# Refining a minibinder against a putative DNA glycosylase

The target is a putative 3-methyladenine DNA glycosylase from Clostridium botulinum. Its binding site draws on strands, loops and helices, and mixes aromatic and aliphatic side chains with charged ones. The binder is a largely helical protein of 86 residues.

Target sequence: MRLTRDFYAKDARVLAKELLGKVLVREVDGIKLKGKIVETEAYIGAIDKASHAYGGRRTKRTEPLYGKPGIAYVYFIYGKYFCFNIISKTEGEAEGVLIRALEPLENINLISKLRFNKEFEELNNYQRKNITSGPSKLCMAFNINRDNNWEDLCESSSLYVEDVFYNDFEIIETVRVGIDYAEEARDFLWRYYIKDNAFVSVK

Starting binder sequence: MSPEARALLDRLQALMREAARKPEPDLAIIAQIKATRREALQLARAEGDEAARDRVKEVFEFFAGTMNARFPGSEEDFKPNPKDDE

A model of the two together, with the target as the first chain:
Amino acid sequence: MRLTRDFYAKDARVLAKELLGKVLVREVDGIKLKGKIVETEAYIGAIDKASHAYGGRRTKRTEPLYGKPGIAYVYFIYGKYFCFNIISKTEGEAEGVLIRALEPLENINLISKLRFNKEFEELNNYQRKNITSGPSKLCMAFNINRDNNWEDLCESSSLYVEDVFYNDFEIIETVRVGIDYAEEARDFLWRYYIKDNAFVSVK
Amino acid sequence: MSPEARALLDRLQALMREAARKPEPDLAIIAQIKATRREALQLARAEGDEAARDRVKEVFEFFAGTMNARFPGSEEDFKPNPKDDE
């Protein structure tokens, strides 16, 4: 069952935990790719030195952060490094959830071709474990890029999240990854992942 | 990762912390960040350490994204040489 606006209209830390176990669906050329969300991070705009919107910063690039809950904020840095975020809470308040890792569920050969330009059986053990175990890795594998920026997950036919009622897991709460430069924010326990899942990027 | 790769990653992150505390882009620190990133990627390639390569790239991309947001118009200052990723 597709998640609706009301599901996304909450604090990013609550949303980040509730997204665990949900299924990200991406349609590419008529084929639905599916992955279970297994690792998320919350970013709380104005107070979070790791957020692009810290201090109330608002630019053309960061404008999606201030949009309706349930829209995609997809940004890239140099080259093909995209990060996929789902906007939370309310329009005008910049916060959201970074999707850090997926467990691949359906159409794994197309996922493999998008990620590595190889069939899944041609991958080595590292590649198989790392096919979608990271924010840019999953974007590459699921063909999530700048064309998905601003996409409304409540209405899109090509990018959305489903509840499949998978809730039988423990959640680990810990520090976020890769934000050592973010002063006191580096210590916030705003990263969440499914305990013992093989596709979590950093344990 | 090897102790050598760990030391380079630690140095990279220390430089990133210093750069992030500045009120504007510090070109000298940015140059050191880019040089340290290049060295770390070269070592990861020489050691066949795909995990270290991916870690260095991720850490830099998060840092650069934050700096680009803090300092609009600074994208070229932080842009690494694309050959460093080859």

Each round introduces one or more mutations into the best design so far and is judged against it. All structures, and all gains, losses and neutral effects, are computed estimates rather than measurements.

## Contacts around target Tyr181 and Tyr78

Round 1 makes p.Thr66His in binder helix 3, where threonine lies against target Tyr181 and hydrogen-bonds to it. What follows is a predicted enhancement of binding, and the mutation is kept. Histidine still rests on Tyr181 but lacks the hydrogen bond, which suggests that a ring facing this tyrosine is worth more than the bond.

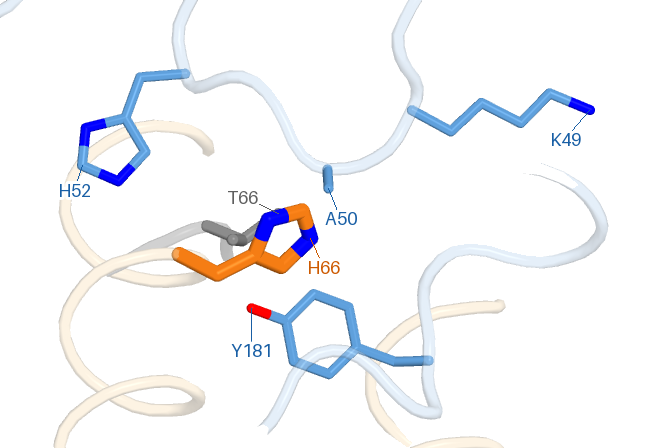
The p.Thr66His site with target Lys49, Ala50, His52 and Tyr181, showing the old side chain in gray, the new one in orange and target residues in blue. Dashes in these pictures mark polar contacts in a single prediction; the text goes by what most predictions agree on, which may be fewer bonds.

Round 2 tests p.Ala64Val, at a helix 3 alanine that touches target Tyr78. The variant is predicted to bind about as strongly as the best design so far, so alanine stays. Valine reaches target Ile77 as well as Tyr78; the modest extra bulk apparently fits without adding much.

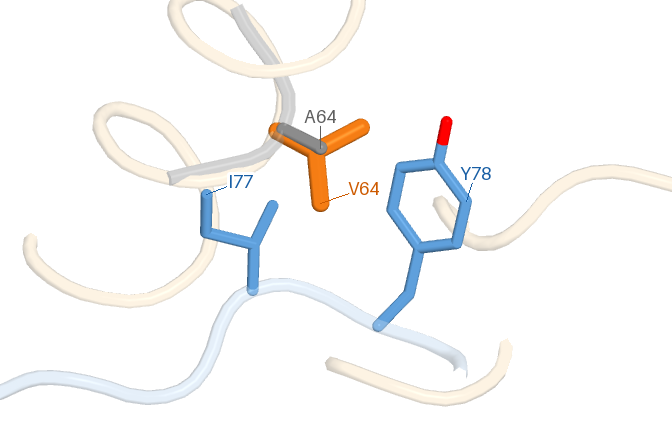
The p.Ala64Val site with target Ile77 and Tyr78.

In round 3, p.Pro80Tyr replaces a binder loop proline that also leans on target Tyr78. Computed binding deteriorates, and the mutation is dropped. The tyrosine contacts target Tyr78, Gly79 and Lys80, hydrogen-bonding to Lys80 and, backbone to backbone, to Tyr78. However, binder Glu61 and Ala64 lose contact with Tyr78, so proline's rigidity may help hold the surrounding interface in place.

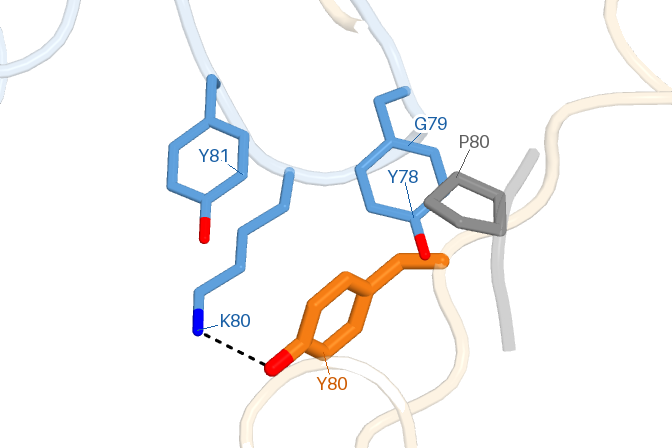
The p.Pro80Tyr site with target Tyr78, Gly79, Lys80 and Tyr81, the old binder overlaid on the new pose.

## Helix 3 and its neighbors

Round 4 combines p.Ala20Val, p.Phe60Val and p.Phe62Gln. Binder Ala20 touches target Tyr181, and Phe60 touches target Tyr78. Binder Phe62 sits against target Leu98, Pro135 and Gly178, with a backbone hydrogen bond to Tyr181. The predicted result is a large impairment, and the set is discarded. Both valines keep their partners, but Gln62 trades the phenylalanine's contacts for a hydrogen bond to the backbone of target Val177. A polar group in this nonpolar patch is a plausible cause, though it is not tested alone.

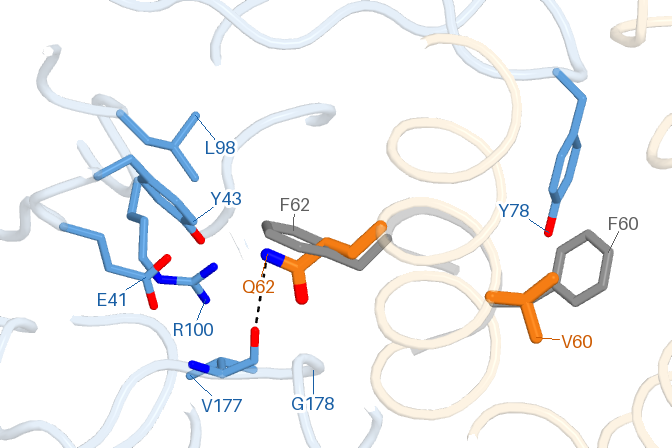
The p.Phe62Gln and p.Phe60Val sites with target residues including Tyr78, Leu98, Val177 and Gly178.

Round 5 makes p.Arg70Asp, at an arginine lying against target Arg57 despite their shared positive charge. The variant is predicted to bind far less strongly than the best design so far and is set aside. It cannot be placed reliably on the target, so no contacts explain why a seemingly complementary charge fares so poorly.

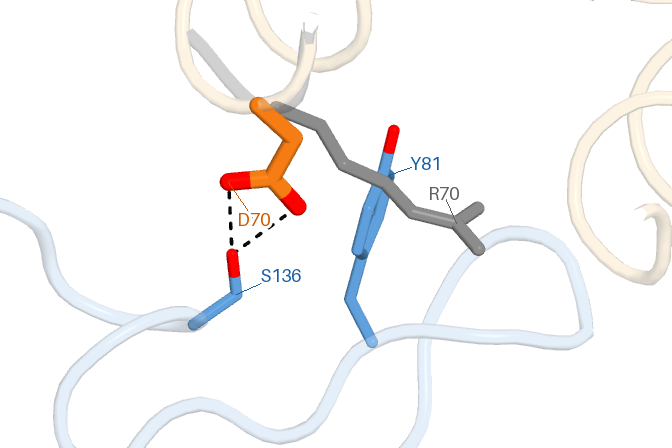
The p.Arg70Asp site with target Tyr81 and Ser136, the old binder overlaid on the new pose.

Round 6 joins p.Arg37Met, p.Phe60Ile and p.Ala64Trp around target Tyr78, which binder Phe60 and Ala64 touch and Arg37 grazes from helix 2. Modelled binding deteriorates sharply, and none is kept. Ile60 and Trp64 still meet the tyrosine, while Met37 has no lasting target contact. Tryptophan may be too large here, but the three effects cannot be separated.

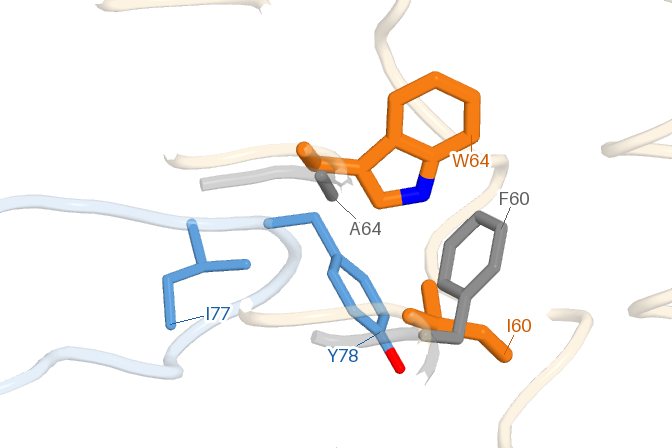
The p.Ala64Trp and p.Phe60Ile sites with target Ile77 and Tyr78.

Round 7 changes only the alanine beside target Tyr78, through p.Ala64Gln. A large predicted impairment follows, and alanine remains. Glutamine touches target Ile77 and Tyr78, as valine does, but binder Phe60 loses Tyr78 and binder Asn68 loses its hydrogen bond to the Ile77 backbone. Position 64 seems to accept only compact, nonpolar side chains.

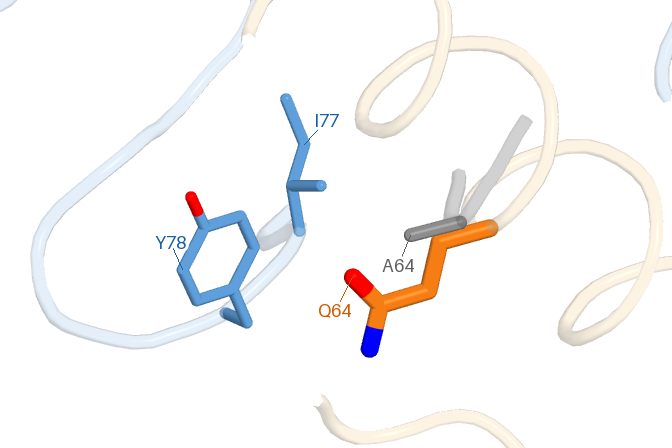
The p.Ala64Gln site with target Ile77 and Tyr78.

Round 8 brings together p.Ala20Leu, p.Glu61Ile and p.Gly65Ser. Binder Ala20 meets target Tyr181, Glu61 lies against target Tyr78 and Tyr81 and hydrogen-bonds to Ser136, and Gly65 skims target His52, Tyr75 and Ile77. The variant is expected to bind much less strongly than the best design so far and is rejected. Leu20 and Ile61 keep the same neighbors, though the Ser136 bond is gone, and Ser65 hydrogen-bonds to target Tyr75 and presses on Ile77. Crowding at position 65 or a β-branched residue in the helix could contribute.

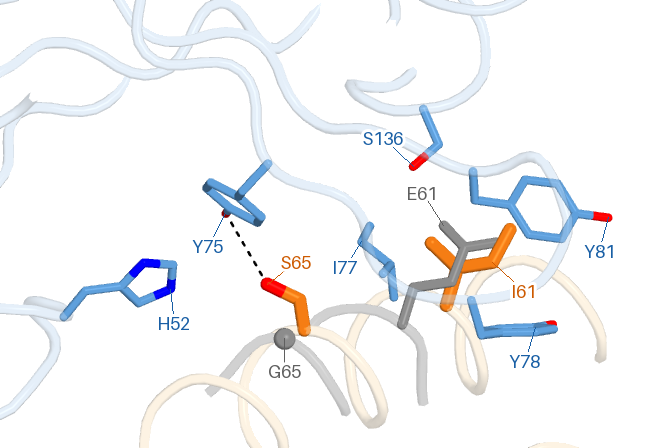
The p.Glu61Ile and p.Gly65Ser sites with target His52, Tyr75, Ile77, Tyr78, Tyr81 and Ser136.

## The patch at target Leu98, Pro135 and Gly178

In round 9, p.Phe62Asp replaces the ring that covers target Leu98, Pro135 and Gly178. Predicted binding deteriorates greatly, and the mutation is dropped. No dependable bound arrangement emerges, possibly because burying a carboxylate among nonpolar groups is costly.

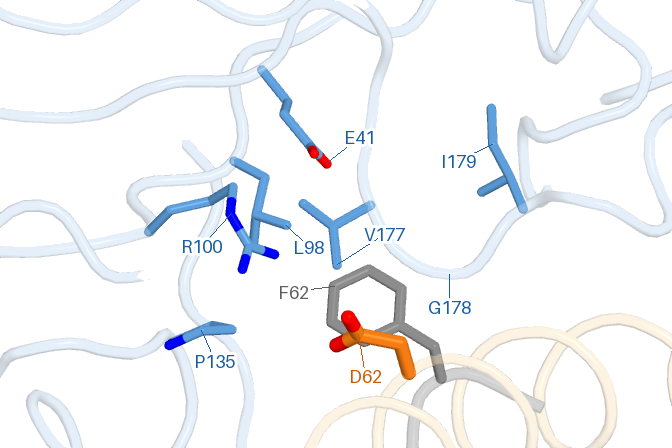
The p.Phe62Asp site with target residues including Glu41, Leu98, Arg100, Pro135 and Gly178.

Round 10 replaces the same ring through p.Phe62Glu. The computed consequence is again a severe impairment, and phenylalanine stays. The binder's placement is uncertain here too, and an extra methylene apparently does nothing to make the charge acceptable.

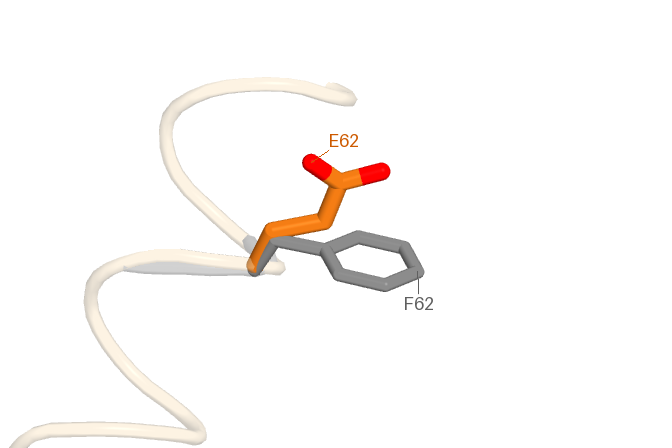
The p.Phe62Glu site, the old binder overlaid on the new pose, with no target residue near enough to draw.

Round 11 trims that ring to a methyl group with p.Phe62Ala. In the prediction, the variant binds about as strongly as the best design so far, and it is not adopted. Alanine retains only the contact with target Gly178. The ring thus appears dispensable, and the earlier losses at this position more likely reflect added charge or polarity than missing bulk.

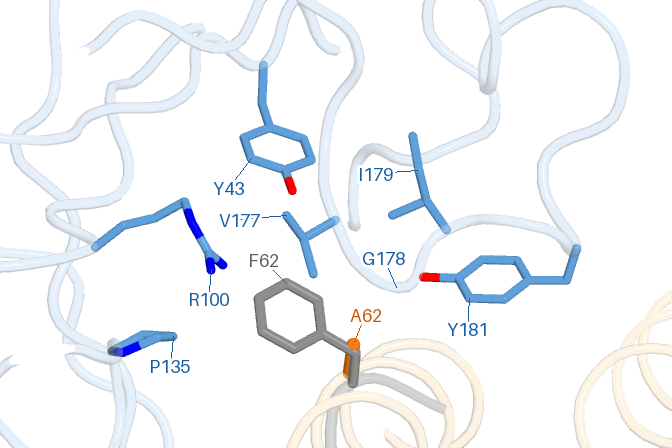
The p.Phe62Ala site with target residues including Pro135, Gly178 and Tyr181.

## The surface around target Ile77 and Tyr81

Round 12 makes p.Glu61Met, at the glutamate that touches target Tyr78 and Tyr81 and hydrogen-bonds to Ser136. Predicted binding improves slightly, and Met61 is carried forward with His66. Methionine lies against target Ile77, Tyr81 and Ser136. A flexible, uncharged chain probably suits this rather nonpolar surface well enough to offset the lost hydrogen bond.

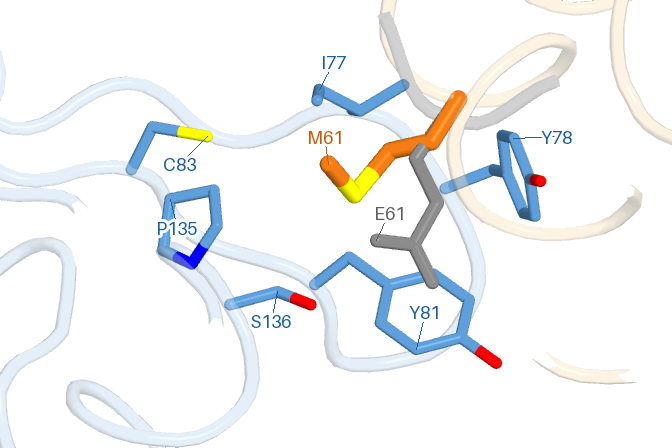
The p.Glu61Met site with target Ile77, Tyr78, Tyr81, Cys83, Pro135 and Ser136.

Round 13 combines p.Ala5Val, p.Lys57Ile and p.Asn68Gln. Binder Ala5 has no regular target partner, Lys57 brushes target Tyr78 and Tyr81, and Asn68 now only grazes target Arg61 and Ile77. No net effect on binding is predicted, and the set is not kept. Val5 remains unengaged, Ile57 settles on target Tyr81, and Gln68 hydrogen-bonds to the target backbone at Phe76 and Tyr78. Losses elsewhere, such as binder Gln13 leaving target Asp180, may cancel these gains.

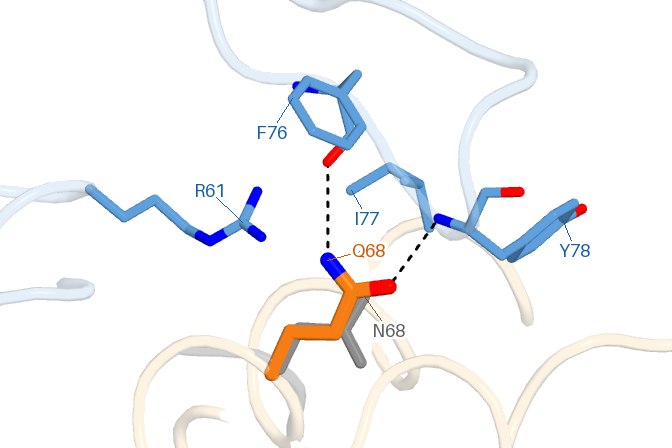
The p.Asn68Gln site with target Arg61, Phe76, Ile77 and Tyr78.

Round 14 applies p.Lys57Gln to the same lysine at the fringe of target Tyr78 and Tyr81. The variant's modelled binding roughly matches that of the best design so far, which stands. Glutamine touches both tyrosines just as lightly, so the positive charge seems to matter little.

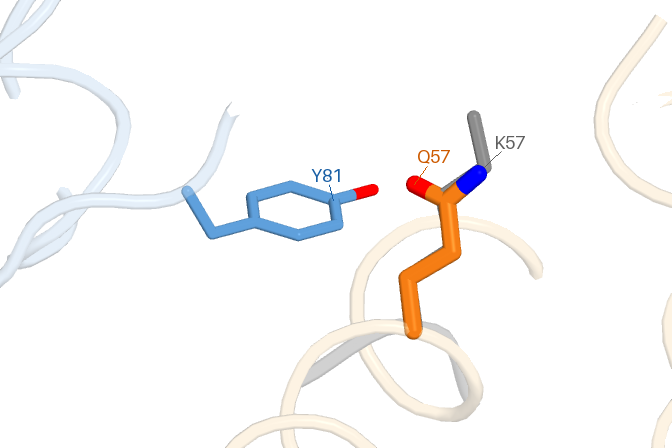
The p.Lys57Gln site with target Tyr81.

In round 15, p.Gly65Glu adds a side chain where glycine now skims target His52, Arg61 and Ile77. Binding is predicted to deteriorate, and glycine is retained. Glutamate hydrogen-bonds to target His52 and Tyr75 and touches Ile77, but binder Arg17 loses its salt bridge to target Asp180. A side chain here may shift the binder at the expense of distant contacts, a reading that also fits the serine of round 8.

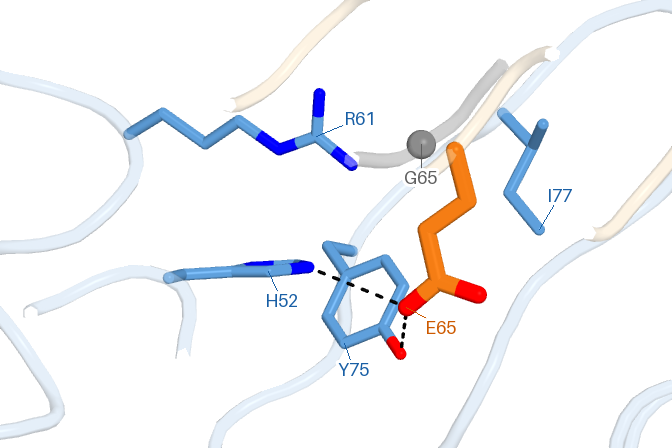
The p.Gly65Glu site with target His52, Arg61, Tyr75 and Ile77.

## Across the site, from target Tyr126 to Tyr181

Round 16 makes p.Ala51Met early in helix 3, where alanine has a glancing contact with target Tyr126. The computed effect on binding is neutral, and alanine stays. Methionine engages the tyrosine no more closely, so its added length apparently goes unused.

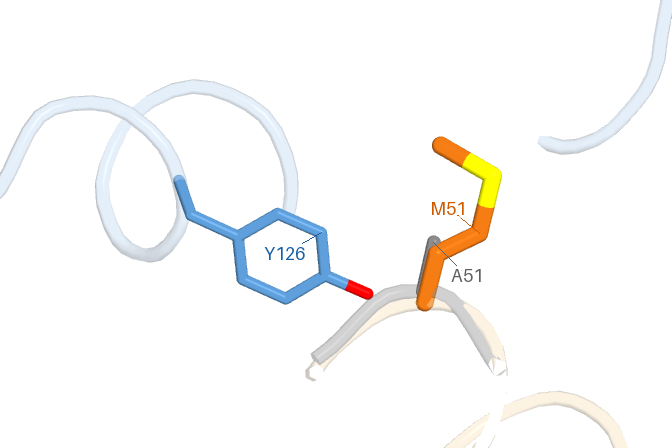
The p.Ala51Met site with target Tyr126.

Round 17 joins p.Met16Gln, p.Asn68Gln and p.Lys79Glu. All three binder residues make faint contacts: Met16 with target Tyr181, Asn68 with target Arg61 and Ile77, and Lys79 with target Tyr78. The variant is predicted to bind slightly less strongly than the best design so far and is dropped. Gln16 and Glu79 stay marginal, while Gln68 hydrogen-bonds to target Arg61 and the Ile77 backbone. These contacts do not explain the small decline.

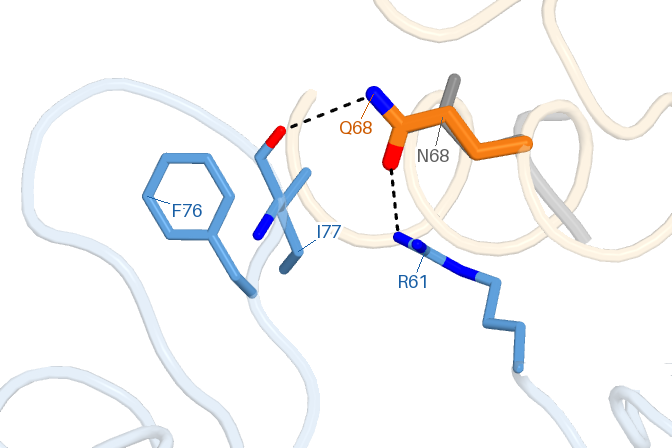
The p.Asn68Gln site with target Arg61, Phe76 and Ile77.

Round 18 combines p.Lys57Ile, p.Phe62Met and p.Lys79Glu. Both binder lysines graze target Tyr78, Lys57 also brushes target Tyr81, and Phe62 covers target Leu98, Pro135 and Gly178. Predicted binding improves slightly, and all three mutations are kept. Ile57 rests on target Tyr81, Met62 preserves the contact with target Gly178 and the backbone hydrogen bond to Tyr181, and Glu79 remains peripheral. Elsewhere, binder Arg37 gains a hydrogen bond to target Tyr78, and Met61 reaches target Cys83. A better nonpolar fit along helix 3 may be responsible, but no single mutation can be credited.

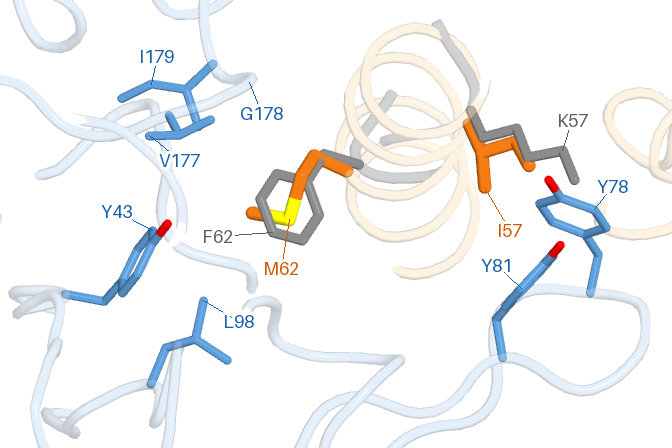
The p.Phe62Met and p.Lys57Ile sites with target residues including Tyr78, Tyr81, Leu98 and Gly178.

## The whole interface

The best design overall carries p.Lys57Ile, p.Glu61Met, p.Phe62Met, p.Thr66His and p.Lys79Glu. It is predicted to bind far better than the starting design, and its interface is modelled with confidence.

Final binder sequence: MSPEARALLDRLQALMREAARKPEPDLAIIAQIKATRREALQLARAEGDEAARDRVIEVFMMFAGHMNARFPGSEEDFEPNPKDDE

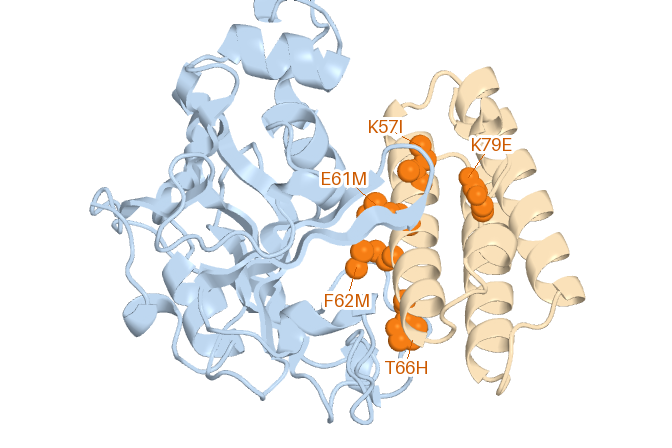
The final complex, with the target in pale blue, the binder in pale orange and side chains that differ from the start as orange spheres.

The predictions favor a binder whose helix 3 carries the interface with a largely nonpolar center. They prefer methionine at position 61, against target Ile77, Tyr81 and Cys83, and histidine over threonine at 66, against target Tyr181. Position 62 calls for a nonpolar residue but is permissive about size, accepting alanine, phenylalanine or, in combination, methionine. Position 64 does best with alanine or valine, and 65 with glycine. Position 57 is tolerant, with isoleucine offering contact to target Tyr81.

Around this center, the favored design keeps Phe60 and Pro80 on target Tyr78, and Arg70 beside target Arg57. It also retains salt bridges from binder Arg17, Asp54 and Glu58 to target Asp180, Lys137 and Arg100, respectively, although no round tests them directly.

The predictions argue against acidic residues, and probably glutamine, at binder position 62, and against long or bulky side chains at 64. They also disfavor glutamate at 65, aspartate at 70 and tyrosine at 80. Several variants gain hydrogen bonds yet lose predicted affinity, so a new bond on this surface should be weighed against the contacts it displaces.